# Antibody Fv design against a GNAT family N-acetyltransferase

Target, a GNAT family N-acetyltransferase from Alteromonadales: MKTISPSVATYNELRKKVGWGNTSPEQAKTALNNSLFHVIAISNEEVIGMARVIGDGAMFFYIQDLVVDPSFQRKGVGGMLMQKIESYLVKSALPGVTIGLLSAKGKENFYQRYGYNVRDGSLLGLGMCKFIE

Starting antibody Fv: VH: QVQLVESGGGVVQPGRSLRLSCAASGFTFSKESLHWVRQAPGKGLEWVAVIVRNPSNKYSVDSVKGRFTISRDNSKNTLFLQMNSLRAEDTAVYYCAKDLDPISADYDMDVWGQGTTVTVSS VL: QSVLTQPPSVSAAPGQKVTISCSGSSSKAEFYPFSWYQQLPGTAPKLLIYDDDKRPSGIPDRFSGSKSGTSTTLGITGLQTGDEADYYCGTTDTATFSQVFGGGTKLTVL

The two are predicted to dock like this:
């Protein structure tokens, strides 16, 4: 594990492998440069997974782009990436901070193991998103 | 100048308690992650505990869980280790140390105190 | 990965190169960054290398770190008598938020 940004090319390749949307090189560069924290997993000099944290560094943090190359899935790489993210957040976040994410379908239990709550609308409202086309 | 100074070591009987202190200067204490590391006579380093900038986030080696408590007082720039139910195997020099980067995902202890000696014997 | 193995001792002559190895017991050690600490006789430890190969300010470049698989190596070139010390590797177990040190290696400069 390295706590560095992937290259723009690597970022786009991993996103493509998991079926995520189009990202121009310029948009990817801006996104990576504006992240608070990066982690990548490397095997045999190849980047096989990544994750990042975005936010203001003070009150709101957001976990994004937790991705593992399909060829390396089910080997614990996703858990190791998440553990690095959690270690960063444990060291960085003060009381009163909100840490958010939008889980991929079927991955909610993965994040719940790290203490993330599903917002079901009973006490707090549902998560909301909008896709710009 | 960044400095850490431990105190509170001594000779105690098994089952007794000691409280170690580490006075810090030369950096913004409240932002840093801080560690206790011990070294038994003639032995290697053993990490004991860490406390990060949120004082509720603290972790320790299994052998001291339930007996030792790390804490901090940011108003006095002081780190503490409360050691209860001391055993002969707790005999060591105890160092406090500061992490290089308080927002890194890893522990890299770049500033160390000189240590304080704890001897547990009957 | 809860165990880091180092040789108990190494020796070399002044001006020579020496390497000190450190290996993790778990295959996951390939993914963990390592640090190296120097402890001169009667003194507190000092950080030499972090994140596998980075030197903090004030550490001369004759100290180097490298990693291959689950094994990491501290290299010391231009060996000096003042380099006689104990050397410890370390890594962070982020699953438990704990630190692990190797057993240490005593370097003798002959």
């Amino acid at each position: 594990m390295k706590t560095i940004s992937p290259s723009v090319a690597t970022y786009n390749e991993l996103r493509k492998k998991v079926g995520w949307g189009n990202t121009s090189p310029e948009q990817a560069k801006t996104a990576l440069n504006n992240s608070l924290f990066h982690v990548i997993a490397i095997s045999n000099e190849e980047v096989i997974g990544m994750a990042r944290v975005i936010g203001d560094g003070a009150m709101f943090f957001y976990i994004q782009d937790l991705v593992v190359d399909p060829s390396f899935q089910r080997k614990g790489v996703g858990g190791m990436l998440m553990q690095k993210i959690e270690s960063y957040l444990v060291k960085s976040a003060l009381p009163g901070v909100t840490i958010g994410l939008l889980s991929a379908k079927g991955k909610e239990n993965f994040y719940q193991r790290y203490g993330y709550n599903v917002r079901d609308g009973s006490l707090l409202g549902l998560g909301m998103c909008k896709f710009i086309e | 100048q960044v400095q850490l100074v431990e105190s509170g070591g001594g000779v105690v009987q098994p089952g007794r308690s000691l409280r170690l202190s580490c006075a810090a200067s030369g950096f913004t204490f409240s932002k840093e992650s801080l560690h206790w590391v011990r070294q038994a006579p003639g032995k290697g380093l053993e990490w004991v505990a860490v406390i990060v900038r949120n004082p509720s986030n603290k972790y320790s080696v299994d052998s001291v869980k339930g007996r030792f408590t790390i804490s901090r007082d940011n108003s006095k720039n002081t780190l503490f280790l409360q050691m209860n139910s001391l055993r002969a195997e707790d005999t060591a020099v105890y160092y406090c140390a500061k992490d290089l980067d308080p927002i890194s995902a890893d522990y890299d202890m770049d500033v160390w105190g000189q240590g304080t000696t704890v001897t547990v014997s009957s | 990965q809860s165990v880091l193995t180092q040789p108990p001792s190494v020796s070399a002559a002044p001006g020579q190169k020496v390497t000190i190895s450190c290996s993790g017991s778990s295959s996951k050690a390939e993914f963990y960054p390592f640090s190296w600490y120097q402890q001169l006789p009667g003194t507190a430890p000092k950080l030499l290398i972090y994140d596998d190969d980075k030197r903090p300010s004030g550490i001369p470049d004759r100290f180097s770190g490298s990693k291959s698989g689950t094994s990491t190596t501290l290299g010391i070139t231009g060996l000096q008598t003042g380099d006689e010390a104990d050397y410890y590797c370390g890594t962070t177990d982020t699953a438990t938020f704990s630190q692990v040190f190797g057993g240490g290696t005593k370097l003798t400069v002959l």

The site centres on a target helix spanning M80 to S92, with the following loop, nearby strand residues and the N-terminus. At the start, heavy-chain CDR-H2 lies against target V90 to P95, while CDR-H3 brings D99 and D106 to target K91 and K84, respectively. The light-chain loops cover target M1, K2 and the helix from M80 to V90. Numbering is sequential along each chain, rather than by an antibody scheme. All structures and binding effects here are computed, and none is measured.

1. Does predicted binding rise after heavy-chain Y59->T? No, it falls sharply. Heavy-chain Y59 rests against target V90, and the threonine candidate has no reliable bound structure to inspect. A plausible inference is that the short side chain cannot cover the valine as the aromatic ring does. The starting design remains the parent sequence.

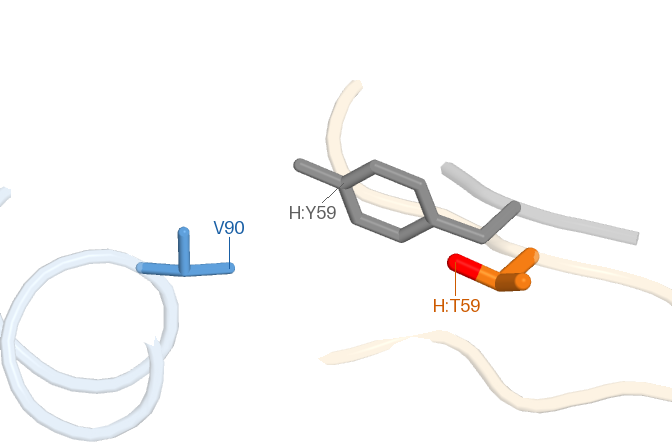
Heavy-chain Y59->T beside target V90, with the old side chain gray, the new one orange and target residues blue. The close-ups each come from a single predicted structure, whose polar contacts are dashed; the text counts only contacts that most of the models share.

2. What is the impact of heavy-chain I103->N on binding strength? Predicted strength increases. The isoleucine only grazes target Y88 and S92, whereas the asparagine hydrogen-bonds to S92. An amide seems better suited to this polar end of the helix than a hydrocarbon with little to lean on. This candidate becomes the parent sequence.

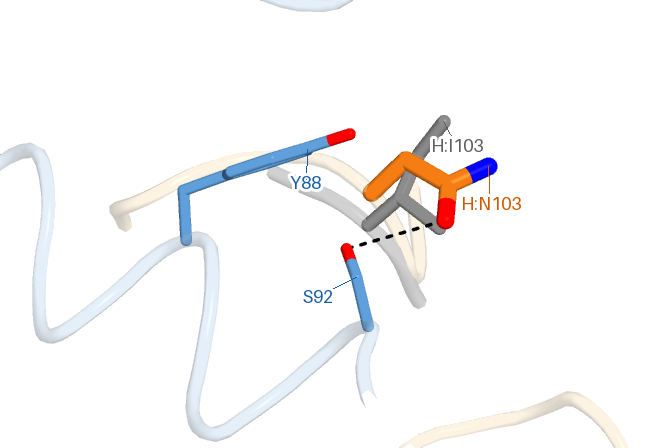
Heavy-chain I103->N with target Y88 and S92.

3. Is binding preserved with light-chain E30->Y? No, it is predicted to be reduced. The glutamate hydrogen-bonds to target S43, while the tyrosine finds no lasting contact. A carboxylate is a good hydrogen-bond acceptor, and the ring apparently offers nothing in exchange. Light-chain E30 stays.

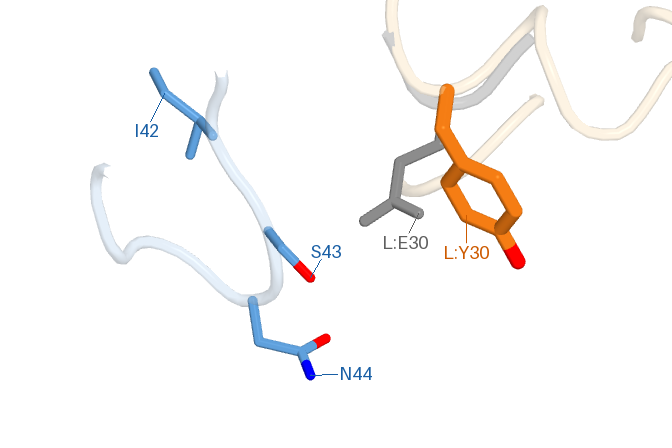
Light-chain E30->Y near target I42, S43 and N44.

4. What does heavy-chain R53->P/S104->Y do to target engagement? Engagement is expected to be much weaker. In the parent sequence, heavy-chain R53 hydrogen-bonds to the target K91 backbone and lies against S92 and L94, while the backbone of heavy-chain S104 bonds to target K91. The candidate cannot be placed with confidence. Proline may distort its loop, or tyrosine may crowd the interface, but their effects cannot be separated. Neither edit is kept.

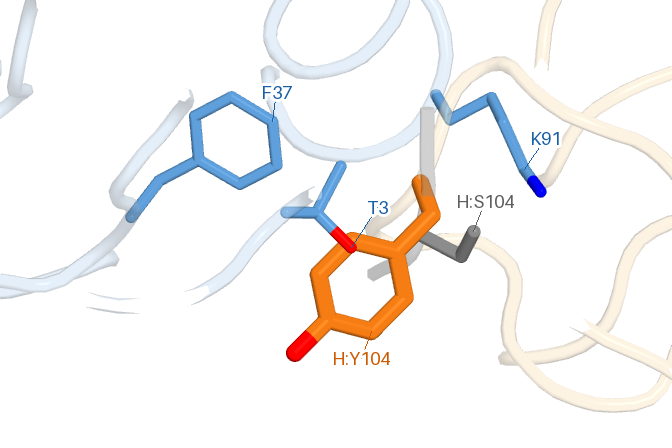
Heavy-chain S104->Y laid onto the parent sequence's pose, with target T3, F37 and K91.

5. Is this binder improved by heavy-chain A105->Y? It appears not; modelled binding worsens greatly. The alanine nestles against target F37 and K84, and its backbone hydrogen-bonds to target S87. No dependable pose emerges with tyrosine, suggesting that a space suited to a methyl group cannot hold a ring. The alanine stays.

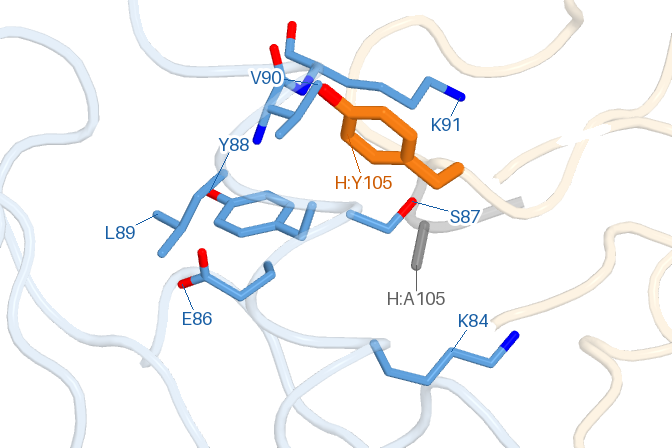
Heavy-chain A105->Y laid onto the parent sequence's pose, with target K84 and E86 through K91.

6. How would you characterise the impact of heavy-chain L34->M/V52->A/D101->N with light-chain Q99->F on the bound state? It is predicted to be stabilised. Heavy-chain A52 only brushes target V90 and K91, where valine sits closely, and heavy-chain N101 retains the aspartate's backbone hydrogen bond to target K91. Neither heavy-chain 34 nor light-chain 99 contacts the target steadily, before or after. Elsewhere, heavy-chain R53 gains a bond to the target S92 backbone, and heavy-chain A105 and Y107 settle against target Y88 and K91, respectively, although heavy-chain S104 loses its backbone bond to that lysine. The loops may be seating better, but no single edit can be credited. All four enter the parent sequence.

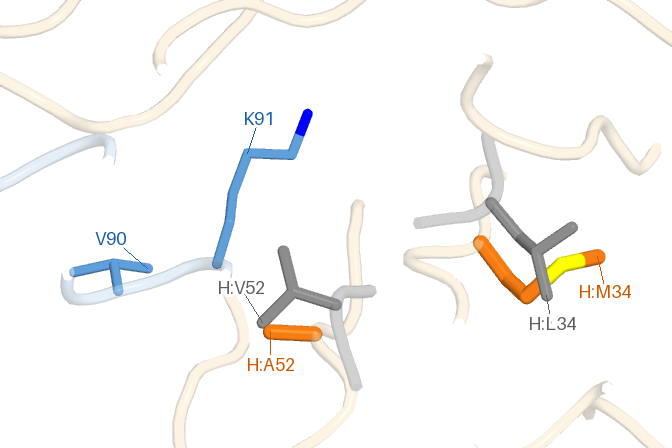
Heavy-chain V52->A/L34->M with target V90 and K91.

7. Does binding rise after light-chain F97->I? No, it is computed to fall. The phenylalanine spreads across target E86, S87 and V90, while isoleucine only just reaches V90. Both are hydrophobic, so the ring's reach and broad face probably matter on this stretch of helix. The parent sequence is unchanged.

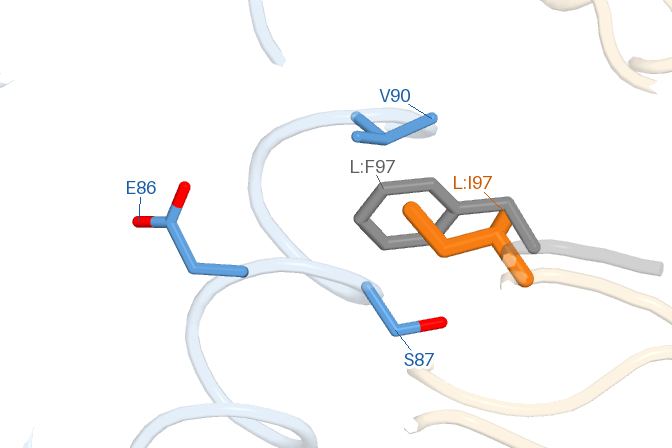
Light-chain F97->I with target E86, S87 and V90.

8. How does heavy-chain A52->D/R53->G/S104->D with light-chain F97->S affect binding strength? Predicted strength decreases steeply. The edits remove the heavy-chain arginine that holds target K91, S92 and L94, and the light-chain ring that covers target E86, S87 and V90. They also put a charge beside target V90 and replace a serine that now hydrogen-bonds to target K91. With no trustworthy pose for the candidate, any of these could contribute, and none is carried forward.

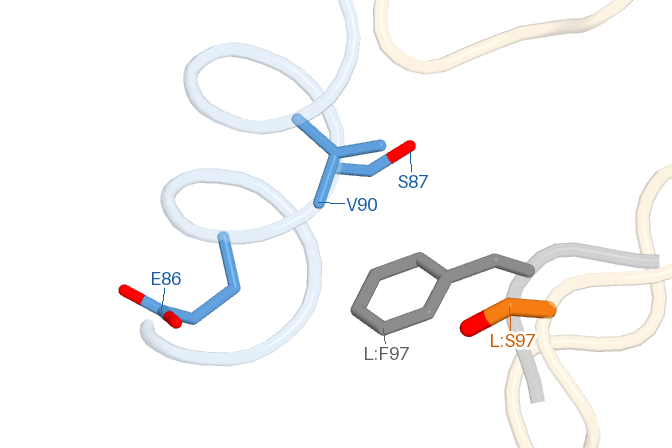
Light-chain F97->S laid onto the parent sequence's pose, with target E86, S87 and V90.

9. Is binding preserved in the light-chain A95->E/F97->V candidate? No, modelled binding is reduced. The glutamate lies against target Q83, which alanine scarcely reaches, but valine loses the ring's contacts with target E86, S87 and V90. Given candidate 7, the missing ring is the likelier cause, although the glutamate's own effect is unknown. Both edits are dropped.

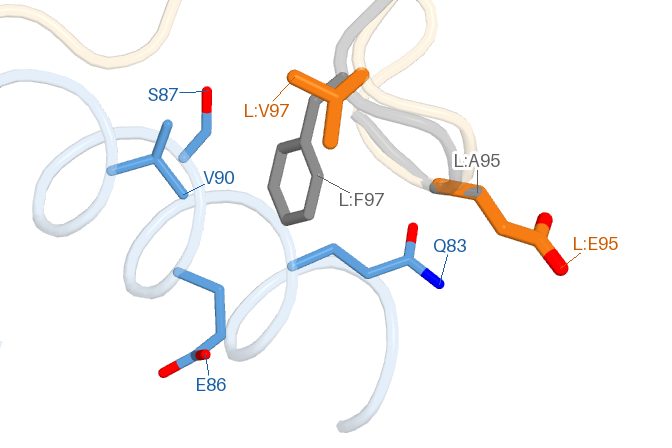
Light-chain A95->E/F97->V with target Q83, E86, S87 and V90.

10. What is the consequence of heavy-chain R53->Q for target engagement? The prediction is weaker engagement. Glutamine keeps the hydrogen bond to the target K91 backbone, but loses the bond to the S92 backbone and the close fit against S92 and L94. Arginine's length and multiple donors probably suit the end of a helix, where backbone carbonyls are often exposed. Heavy-chain R53 stays.

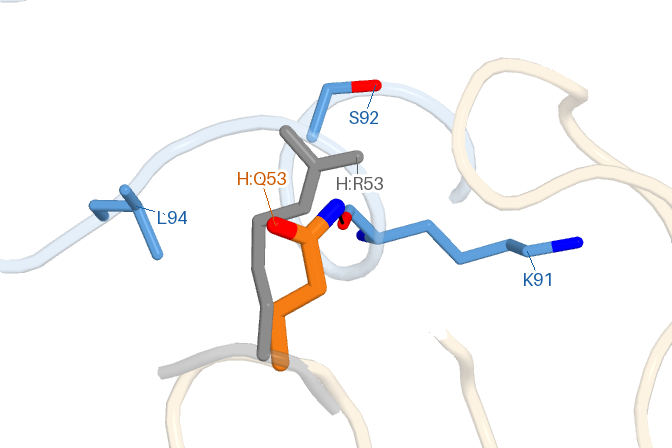
Heavy-chain R53->Q with target K91, S92 and L94.

11. Is the binder improved by heavy-chain S33->F/N54->G/A105->V with light-chain F97->I? It appears not; predicted binding is far worse. In the parent sequence, heavy-chain S33 skims target K91, heavy-chain N54 rests on target P95, and heavy-chain A105 fits among target F37, K84 and Y88. The candidate's placement is too uncertain to give new contacts. The light-chain edit is already unfavourable alone, and extra bulk at heavy-chain 33 or 105, or lost contact with target P95, may add to the cost. The parent sequence stands.

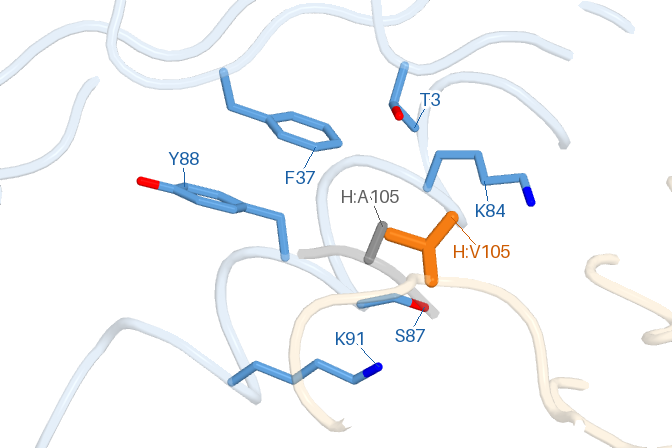
Heavy-chain A105->V with target T3, F37, K84, S87, Y88 and K91.

12. How would you characterise the effect of light-chain T94->D on the bound state? Its computed stability is essentially unaltered. Threonine sits against target Q83, K84 and S87. Aspartate stays against Q83 and K84, forms a salt bridge with K84 and hydrogen-bonds to S87. Meanwhile, heavy-chain A105 loses its backbone bond to target S87, which may offset the gains, as may the cost of stripping water from a charge. The edit is not kept.

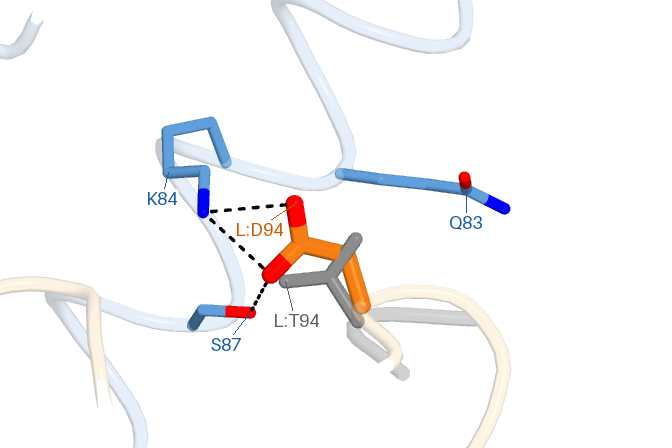
Light-chain T94->D with target Q83, K84 and S87.

13. Does binding rise after light-chain P33->S/T94->Y? Yes, it is predicted to rise. The serine hydrogen-bonds to target K84, which proline hardly meets. The tyrosine gives up threonine's contact with target S87, but stays against Q83 and K84 and also hydrogen-bonds to K84. Heavy-chain R53 loses its bond to the target K91 backbone. Neutral polar partners around target K84 plausibly outweigh the losses, though neither edit is tested alone. Both join the parent sequence.

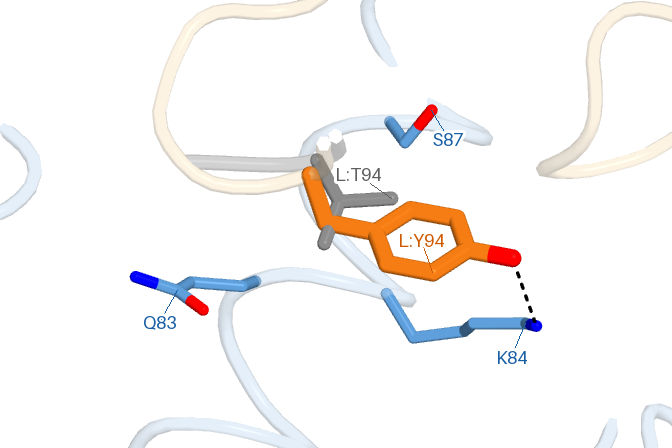
Light-chain T94->Y with target Q83, K84 and S87.

14. What is the impact of heavy-chain S33->N/A52->R/D99->I with light-chain Y94->W on binding strength? Modelled strength decreases greatly. Isoleucine cannot keep the salt bridge from heavy-chain D99 to target K91, and tryptophan lacks the hydroxyl of the tyrosine that bonds to target K84. Heavy-chain S33 and A52 both lightly touch target K91, so larger residues could crowd it and arginine could repel it. These remain inferences, since no convincing pose emerges and the edits come together. None is kept.

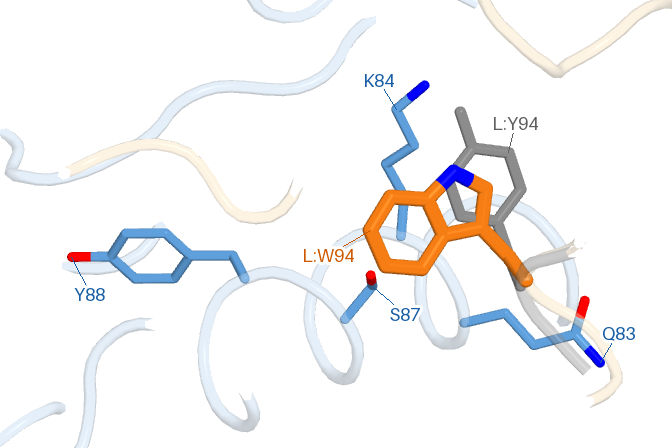
Light-chain Y94->W laid onto the parent sequence's pose, with target Q83, K84, S87 and Y88.

The best design is candidate 13, which carries heavy-chain L34->M/V52->A/D101->N/I103->N and light-chain P33->S/T94->Y/Q99->F. It is predicted to bind far better than the starting design, and its interface is modelled with confidence.

Final sequence: VH: QVQLVESGGGVVQPGRSLRLSCAASGFTFSKESMHWVRQAPGKGLEWVAVIARNPSNKYSVDSVKGRFTISRDNSKNTLFLQMNSLRAEDTAVYYCAKDLNPNSADYDMDVWGQGTTVTVSS VL: QSVLTQPPSVSAAPGQKVTISCSGSSSKAEFYSFSWYQQLPGTAPKLLIYDDDKRPSGIPDRFSGSKSGTSTTLGITGLQTGDEADYYCGTTDYATFSFVFGGGTKLTVL

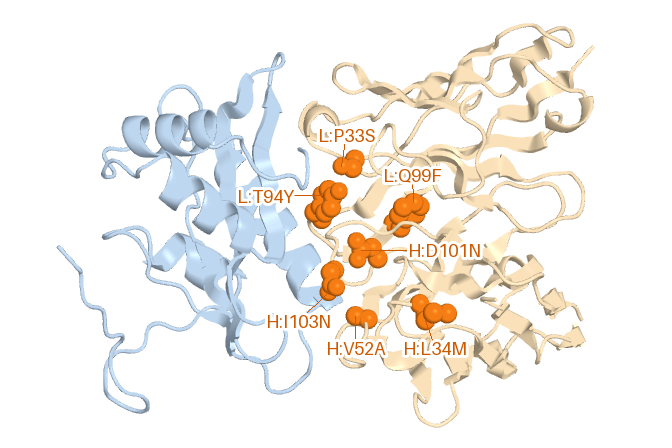
The whole final complex, with the target pale blue, the binder pale orange and side chains that differ from the start as orange spheres.

The predictions favour a binder that surrounds target K84 and K91 with acidic and neutral polar groups. Target K91 takes a salt bridge from heavy-chain D99, hydrogen bonds from heavy-chain S104 and the backbones of N101 and D106, and cover from heavy-chain Y107. Target K84 pairs with heavy-chain D106 and the hydroxyl-bearing light-chain S33 and Y94; an extra acid at light-chain 94 brings no predicted gain.

At the helix end, the predictions favour a long hydrogen-bond donor at heavy-chain 53 and an amide at heavy-chain 103, both engaging target S92. Around target V90 they favour aromatic rings at heavy-chain 59 and light-chain 97, and near target S43 they prefer glutamate to tyrosine at light-chain 30. Light-chain F31 and D52 hold target M1 and K2, though no candidate tests them. The changes to avoid are shrinking the rings beside target V90, shortening heavy-chain R53 and putting a bulky residue in place of heavy-chain A105.